# Side-chain swaps in a nanobody against a Cellulomonas YbjN protein

The binder covers a surface of helices, loops and a little strand on the YbjN domain-containing protein from Cellulomonas, where hydrophobic and charged residues mingle.

Target sequence: MPPDTIPTDEVPMSTDAPEHELHPFAMSRVGARLDEHGDAYQVDGEGNLIGQWDAHLFRFFSLGNDGEVLQIRGRWARELPRSEFGAVLFAANGWADNVIWPKIYVRVEDDIVRVYTEHSVDYTHGVTDAQLDLHIRCGLGASLGFFQALDEQYPADE

Starting nanobody: QVKLEESGGGLVQAGGSLRLSCAASGSISRIFGMGWFRQAPGKEREFVADIFPGGKRTYYADSVKGRFTIYRDNYKNTVYLQMNSLKPEDTAVYYCNALVSGNPGEYWGQGTQVTVSS

The predicted pose of the binder on its target:
Amino acid sequence: MPPDTIPTDEVPMSTDAPEHELHPFAMSRVGARLDEHGDAYQVDGEGNLIGQWDAHLFRFFSLGNDGEVLQIRGRWARELPRSEFGAVLFAANGWADNVIWPKIYVRVEDDIVRVYTEHSVDYTHGVTDAQLDLHIRCGLGASLGFFQALDEQYPADE
Amino acid sequence: QVKLEESGGGLVQAGGSLRLSCAASGSISRIFGMGWFRQAPGKEREFVADIFPGGKRTYYADSVKGRFTIYRDNYKNTVYLQMNSLKPEDTAVYYCNALVSGNPGEYWGQGTQVTVSS
Repeated sequence: MPPDTIPTDEVPMSTDAPEHELHPFAMSRVGARLDEHGDAYQVDGEGNLIGQWDAHLFRFFSLGNDGEVLQIRGRWARELPRSEFGAVLFAANGWADNVIWPKIYVRVEDDIVRVYTEHSVDYTHGVTDAQLDLHIRCGLGASLGFFQALDEQYPADE
Repeated sequence: QVKLEESGGGLVQAGGSLRLSCAASGSISRIFGMGWFRQAPGKEREFVADIFPGGKRTYYADSVKGRFTIYRDNYKNTVYLQMNSLKPEDTAVYYCNALVSGNPGEYWGQGTQVTVSS
């Protein structure tokens, strides 16, 4: 993980350590990073990773024609009645207007309001382990920050 | 502006303990990650520990697992690093790190020196 720099210059130090070498993306590498961090997850029949962070469901997808796009998709744990759609959409838009991550969308599915986040990165040209760690941290962290704000606005056990 | 202020560094004998603190101030809404990194002389800055928002998930570098504990005050934007069983190899400048989405960027403190003598 390159912790000490804003990525402003071509700093050559990234070429010396194994975690700074570019390798092709594969979901097995995401699994390895999660394993190293002690995170629990399951693998589905299509090779996607599924887990929970603070009760919120997260799925990790390998998308694109060659599986080159990582998408981390979160689903807020609360499910609200359809009547709350406008209020939830307003809150989500307000958050999204003030941050660069995550992508946010609100859906009504079978009269249930659900809130989703996505963090997607194109690895057509490879990714280092350090970059992959950071992107996973950002995808999970940004989503969890938003979901925490929603939990505060819509407390579960009122 | 987010500002990170570390404290708690110092000189300690091997086997001893220190607790580092990092207080975030300024425009502190939308902090979605806080953690600690360290940099020994002549080495690259390396990850030590972090803690995610909304939950109690913590992550540690292998070199510190079982000896260091990261935690936060639920009512403050303050993160702590309890460092036990310190070794000379833990000697480094320790930096607090925060990831912020509302005022986007990765933010760093100025660092606090930890020196472990044998």

Every complex here is a computer model, and every binding outcome is predicted rather than measured. Numbering runs sequentially along each chain, not by an antibody scheme. Each variant is built from and compared with the reference, the best design so far.

## D50W+G54H

Is this CDR2 variant predicted to bind more strongly?

Result: No, it appears to bind more weakly. Neither it nor the starting nanobody settles into a reliable pose, so contacts cannot explain why. The start remains the reference.

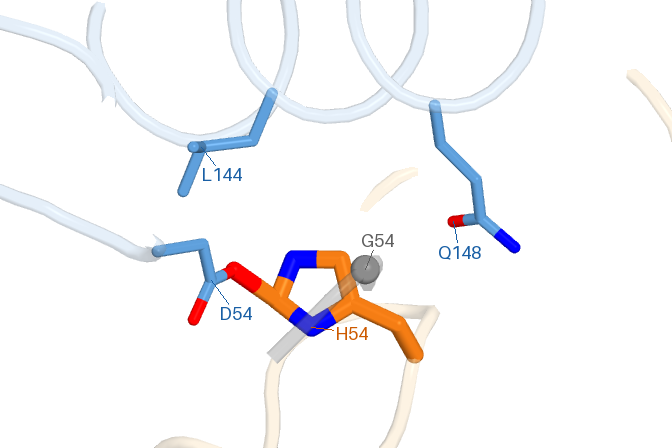
G54H is shown with the old residue gray, the new orange, and target Asp54, Leu144 and Gln148 blue. Throughout, dashed lines are the polar contacts of just the one model drawn; the description keeps to bonds found in a majority of the models.

## V100H

For binding, is V100H an upgrade or a downgrade?

Result: A predicted upgrade, and the new reference. The binder now has a defined pose, although its CDR3 His100 only grazes target Trp101, too little contact to explain the gain.

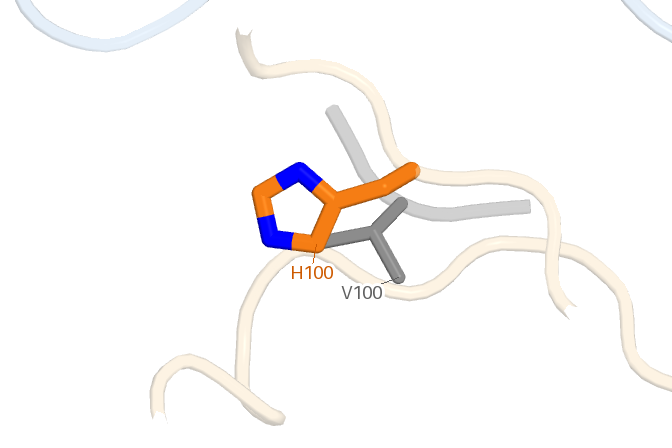
V100H is shown with no target residue near enough to draw.

## Y59H+N103V

How does predicted affinity change with Y59H+N103V?

Result: It falls sharply, and the reference stands. CDR2 Tyr59 rests against target His37 and Asp39, hydrogen-bonding to the latter, while CDR3 Asn103 has no lasting contact. The variant cannot be placed reliably, perhaps because the shorter histidine misses that bond.

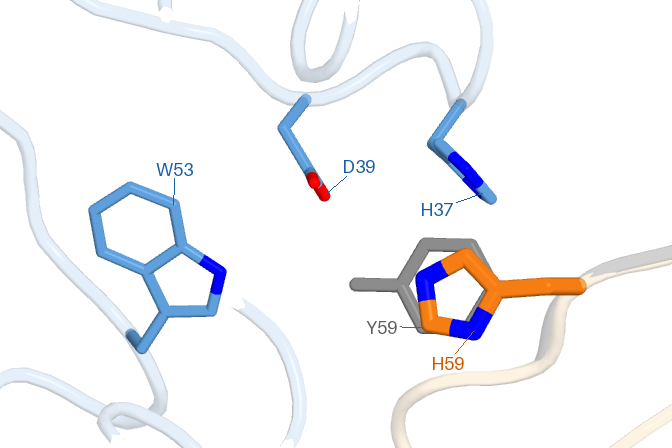
Y59H is overlaid on the reference pose beside target His37, Asp39 and Trp53.

## D50E+S101D

What is the binding consequence of D50E+S101D?

Result: Greatly reduced predicted binding, so neither swap stays. CDR2 Asp50 forms a salt bridge with target Arg137, while CDR3 Ser101 touches target Val99 and bonds backbone to backbone with Ile100. The variant's pose is uncertain. Glutamate may be too long for the bridge, and aspartate may bury a charge among hydrophobic residues.

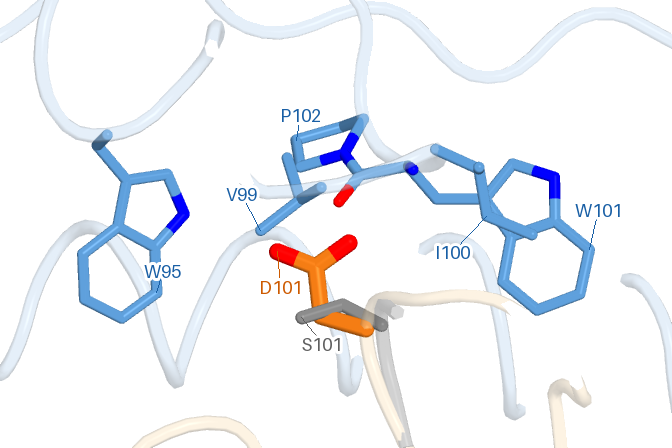
S101D is overlaid on the reference pose near target Trp95, Val99, Ile100 and Trp101.

## G55S+S101Y

What is the expected binding outcome of G55S+S101Y?

Result: Probably improved binding, and both swaps carry forward. The pose shifts, and CDR2 Ser55 meets target Leu144 where glycine had no steady partner. Binder Tyr101 keeps serine's contacts, adds packing against target Trp95, Trp101 and Ala142, and hydrogen-bonds to the backbone of Ala142 and Phe146. Its ring plausibly fills a hydrophobic hollow while its hydroxyl anchors it, though either swap may contribute.

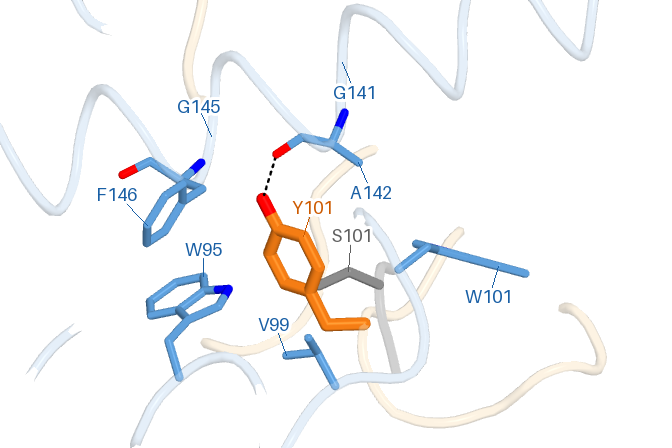
S101Y is shown among target Trp95, Val99, Trp101, Ala142 and Phe146.

## D50N+F52L

Can D50N+F52L be regarded as beneficial for engaging the target?

Result: No, it is predicted to be highly detrimental and is dropped. In the reference's CDR2, Asp50 pairs with target Arg137, and Phe52 lies against Arg137 and Gly141. Losing the charge, the flat ring or both may explain why no dependable pose remains.

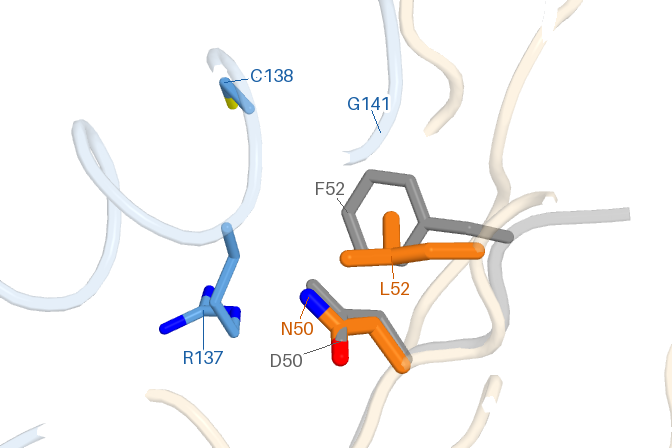
D50N+F52L is overlaid on the reference pose by target Arg137, Cys138 and Gly141.

## S55G+Y101A

Is S55G+Y101A predicted to bind more strongly?

Result: No, it appears weaker, and the reference holds. In a shifted pose, binder Gly55 loses target Leu144. Binder Ala101 retains target Val99 and the Ile100 backbone bond but forfeits tyrosine's other contacts, suggesting that backbone pairing cannot replace the missing side chains.

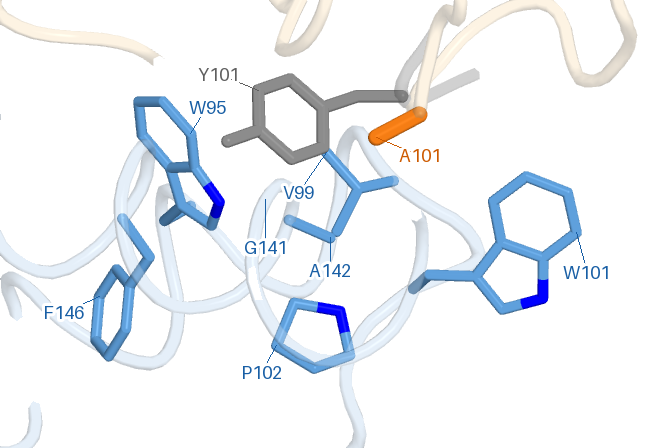
Y101A is shown among target Trp95, Val99, Trp101, Ala142 and Phe146.

## S55G+R57Y

Is S55G+R57Y an upgrade or a downgrade for binding?

Result: A large predicted downgrade, so it is discarded. CDR2 Arg57 forms a salt bridge with target Asp39 and leans on Trp53, whereas Tyr57 meets target Asp54 instead. Binder Gly55 again gives up target Leu144, and the pose moves. The lost charge pair may be part of the cost.

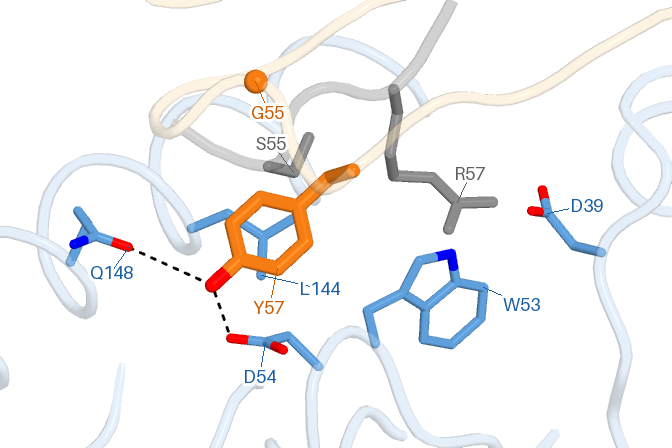
S55G+R57Y is shown near target Asp39, Trp53, Asp54 and Leu144.

## G33A+G102N

What happens to predicted affinity with G33A+G102N?

Result: It rises substantially, making this the reference. CDR1 Ala33 brushes target Arg137, where glycine had no steady contact. CDR3 Gly102 only skims target Asn98 and Ile100, but Asn102 hydrogen-bonds to the Asn98 backbone. The pose shifts, bringing framework Phe37 onto target Arg137 and framework Phe47 onto target His37, while binder Ser55 leaves target Leu144. Replacing two glycines may also stiffen the binder, but neither swap can be credited alone.

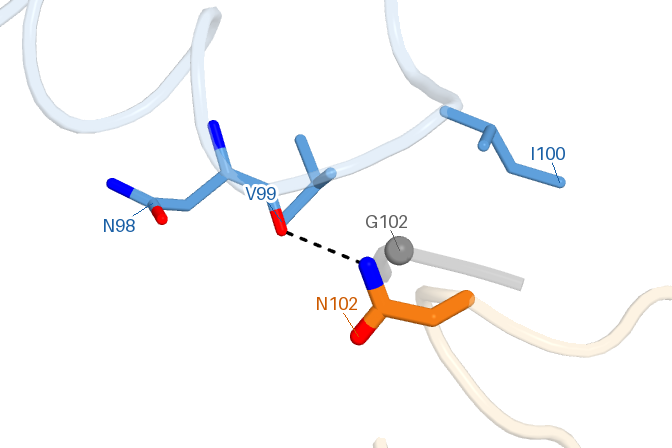
G102N is shown beside target Asn98, Val99 and Ile100.

## F32I+P104Q

What does F32I+P104Q mean for binding?

Result: Predicted binding is much reduced, and the reference stays. CDR1 Phe32 sits against target Trp101, Cys138, Gly141 and Ala142, and CDR3 Pro104 against target Ile100 and Trp101. The variant has no trustworthy pose. Branched isoleucine and flexible, polar glutamine may fit this nonpolar patch less well than the rings.

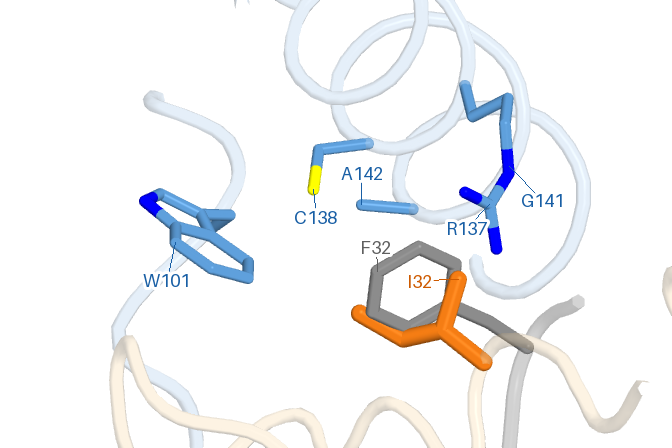
F32I is shown with target Trp101, Cys138, Gly141 and Ala142.

## F52I+L99Y

What binding outcome is expected from F52I+L99Y?

Result: Probably far weaker binding, so neither swap is kept. Binder Phe52 now spans target His37, Arg137, Leu140, Gly141 and Leu144, while CDR3 Leu99 touches target Leu134 and Arg137. The variant's placement is unresolved. Isoleucine may cover too little surface, and tyrosine may crowd the helix.

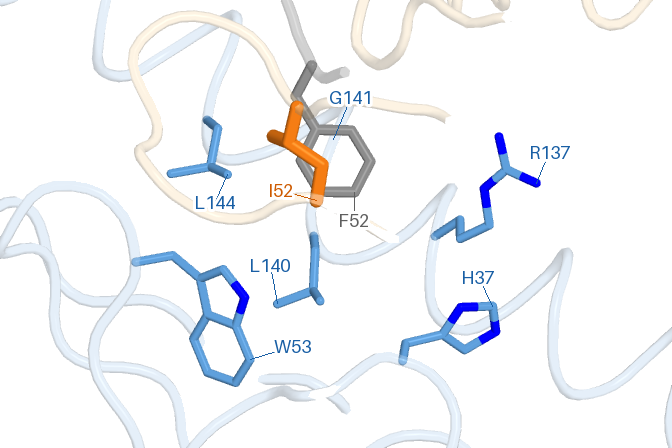
F52I is shown with target His37, Arg137, Leu140, Gly141 and Leu144.

## S55G+K56S

Does S55G+K56S benefit engagement of the target?

Result: No, it is predicted to do considerable harm and is set aside. The reference hydrogen-bonds to target Asp54 through CDR2 Ser55 and the Lys56 backbone. Both bonds vanish, leaving binder Ser56 just grazing that aspartate. Since lysine bonds through its backbone, altered loop shape may matter more than lost charge.

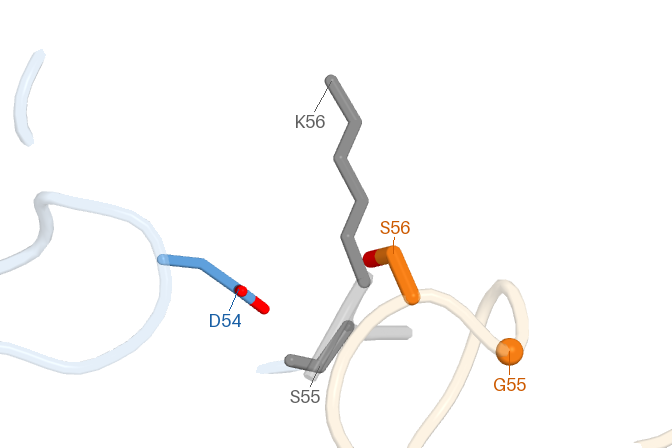
S55G+K56S is shown by target Asp54, with the reference binder overlaid on the new pose.

## L99D+N102A

Is L99D+N102A predicted to strengthen binding?

Result: No, binding appears far weaker, and the reference is unchanged. Binder Leu99 contacts target Leu134 and Arg137, and binder Asn102 bonds to target Asn98, but the variant finds no convincing pose. Despite the nearby arginine, aspartate may be a poor substitute for hydrophobic packing, and alanine's side chain cannot hydrogen-bond.

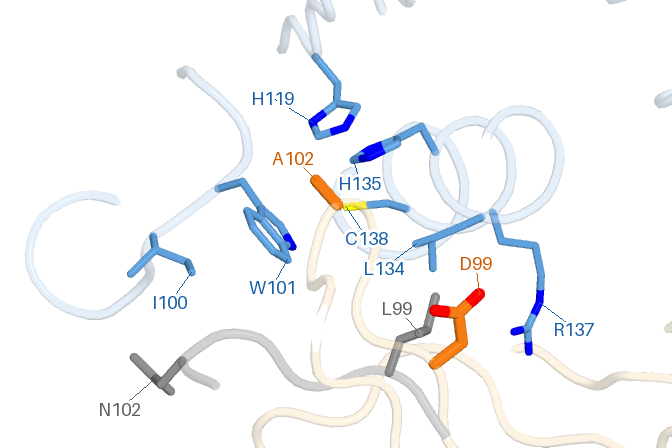
L99D+N102A is overlaid on the reference pose near target Ile100, Trp101, Leu134 and Arg137.

## G54M+K56R

Does G54M+K56R upgrade or downgrade binding?

Result: It is a steep predicted downgrade and is not retained. CDR2 Gly54 lightly touches target Asp54, Leu144, Gly145 and Gln148. Methionine presses against the last two, while binder Arg56 loses lysine's backbone bond to target Asp54. With the charge preserved, added bulk displacing the loop is a plausible cause.

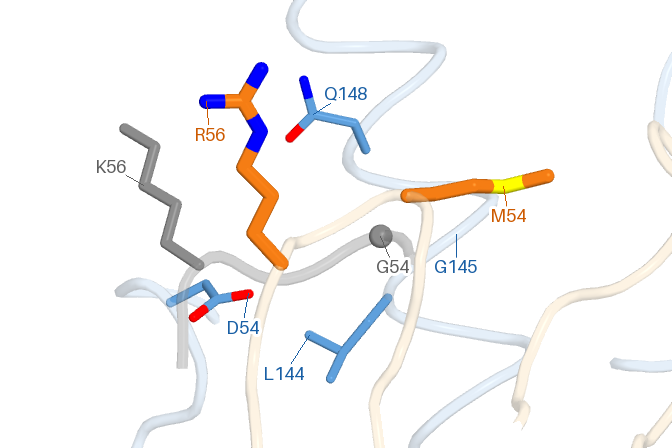
G54M+K56R is shown near target Asp54, Leu144, Gly145 and Gln148.

## G54A+E106Q

How does G54A+E106Q affect predicted affinity?

Result: It falls, so the reference remains. Binder Ala54 gains packing and a backbone hydrogen bond with target Gln148, and CDR3 Gln106 touches target Leu134 as glutamate does. Elsewhere, framework Phe37 and Phe47 lose target Arg137 and His37 respectively, which may outweigh the new contacts.

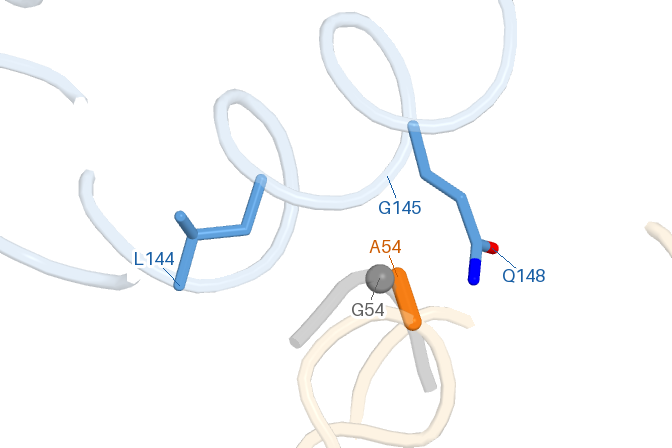
G54A is shown beside target Leu144, Gly145 and Gln148.

## The design carrying G33A+G55S+V100H+S101Y+G102N

This is the best design overall, with a confidently modelled interface and far better predicted binding than the start.

Final sequence: QVKLEESGGGLVQAGGSLRLSCAASGSISRIFAMGWFRQAPGKEREFVADIFPGSKRTYYADSVKGRFTIYRDNYKNTVYLQMNSLKPEDTAVYYCNALHYNNPGEYWGQGTQVTVSS

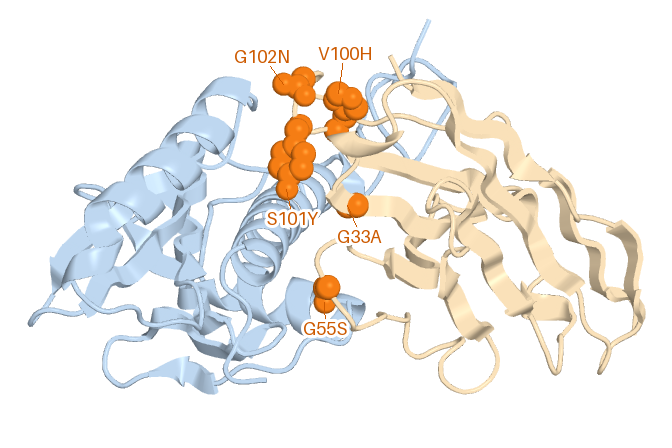
The whole complex shows the target in pale blue, the binder in pale orange and the changed side chains as orange spheres.

## What does this target want from a binder?

The predictions favor rings and hydrophobic side chains against the target helix spanning Leu134 to Gln148 and the loop around Trp101. Binder Phe32, Phe52, Leu99, Tyr101 and Pro104 supply them, with the tyrosine also bonding to the target backbone.

Around that core, they favor matched polar partners: a short acid at binder position 50 for target Arg137, serine at 55 for target Asp54, tyrosine at 59 for target His37 and Asp39, and asparagine at 102 for the target's Asn98 backbone. Binder Ala33 and His100 accompany gains despite little direct contact.

They disfavor trimming the binder's aromatic side chains, placing acids at positions 99 or 101, enlarging Gly54, and disturbing positions 55 to 57. Because these lessons come from paired swaps, each position's individual share remains an inference.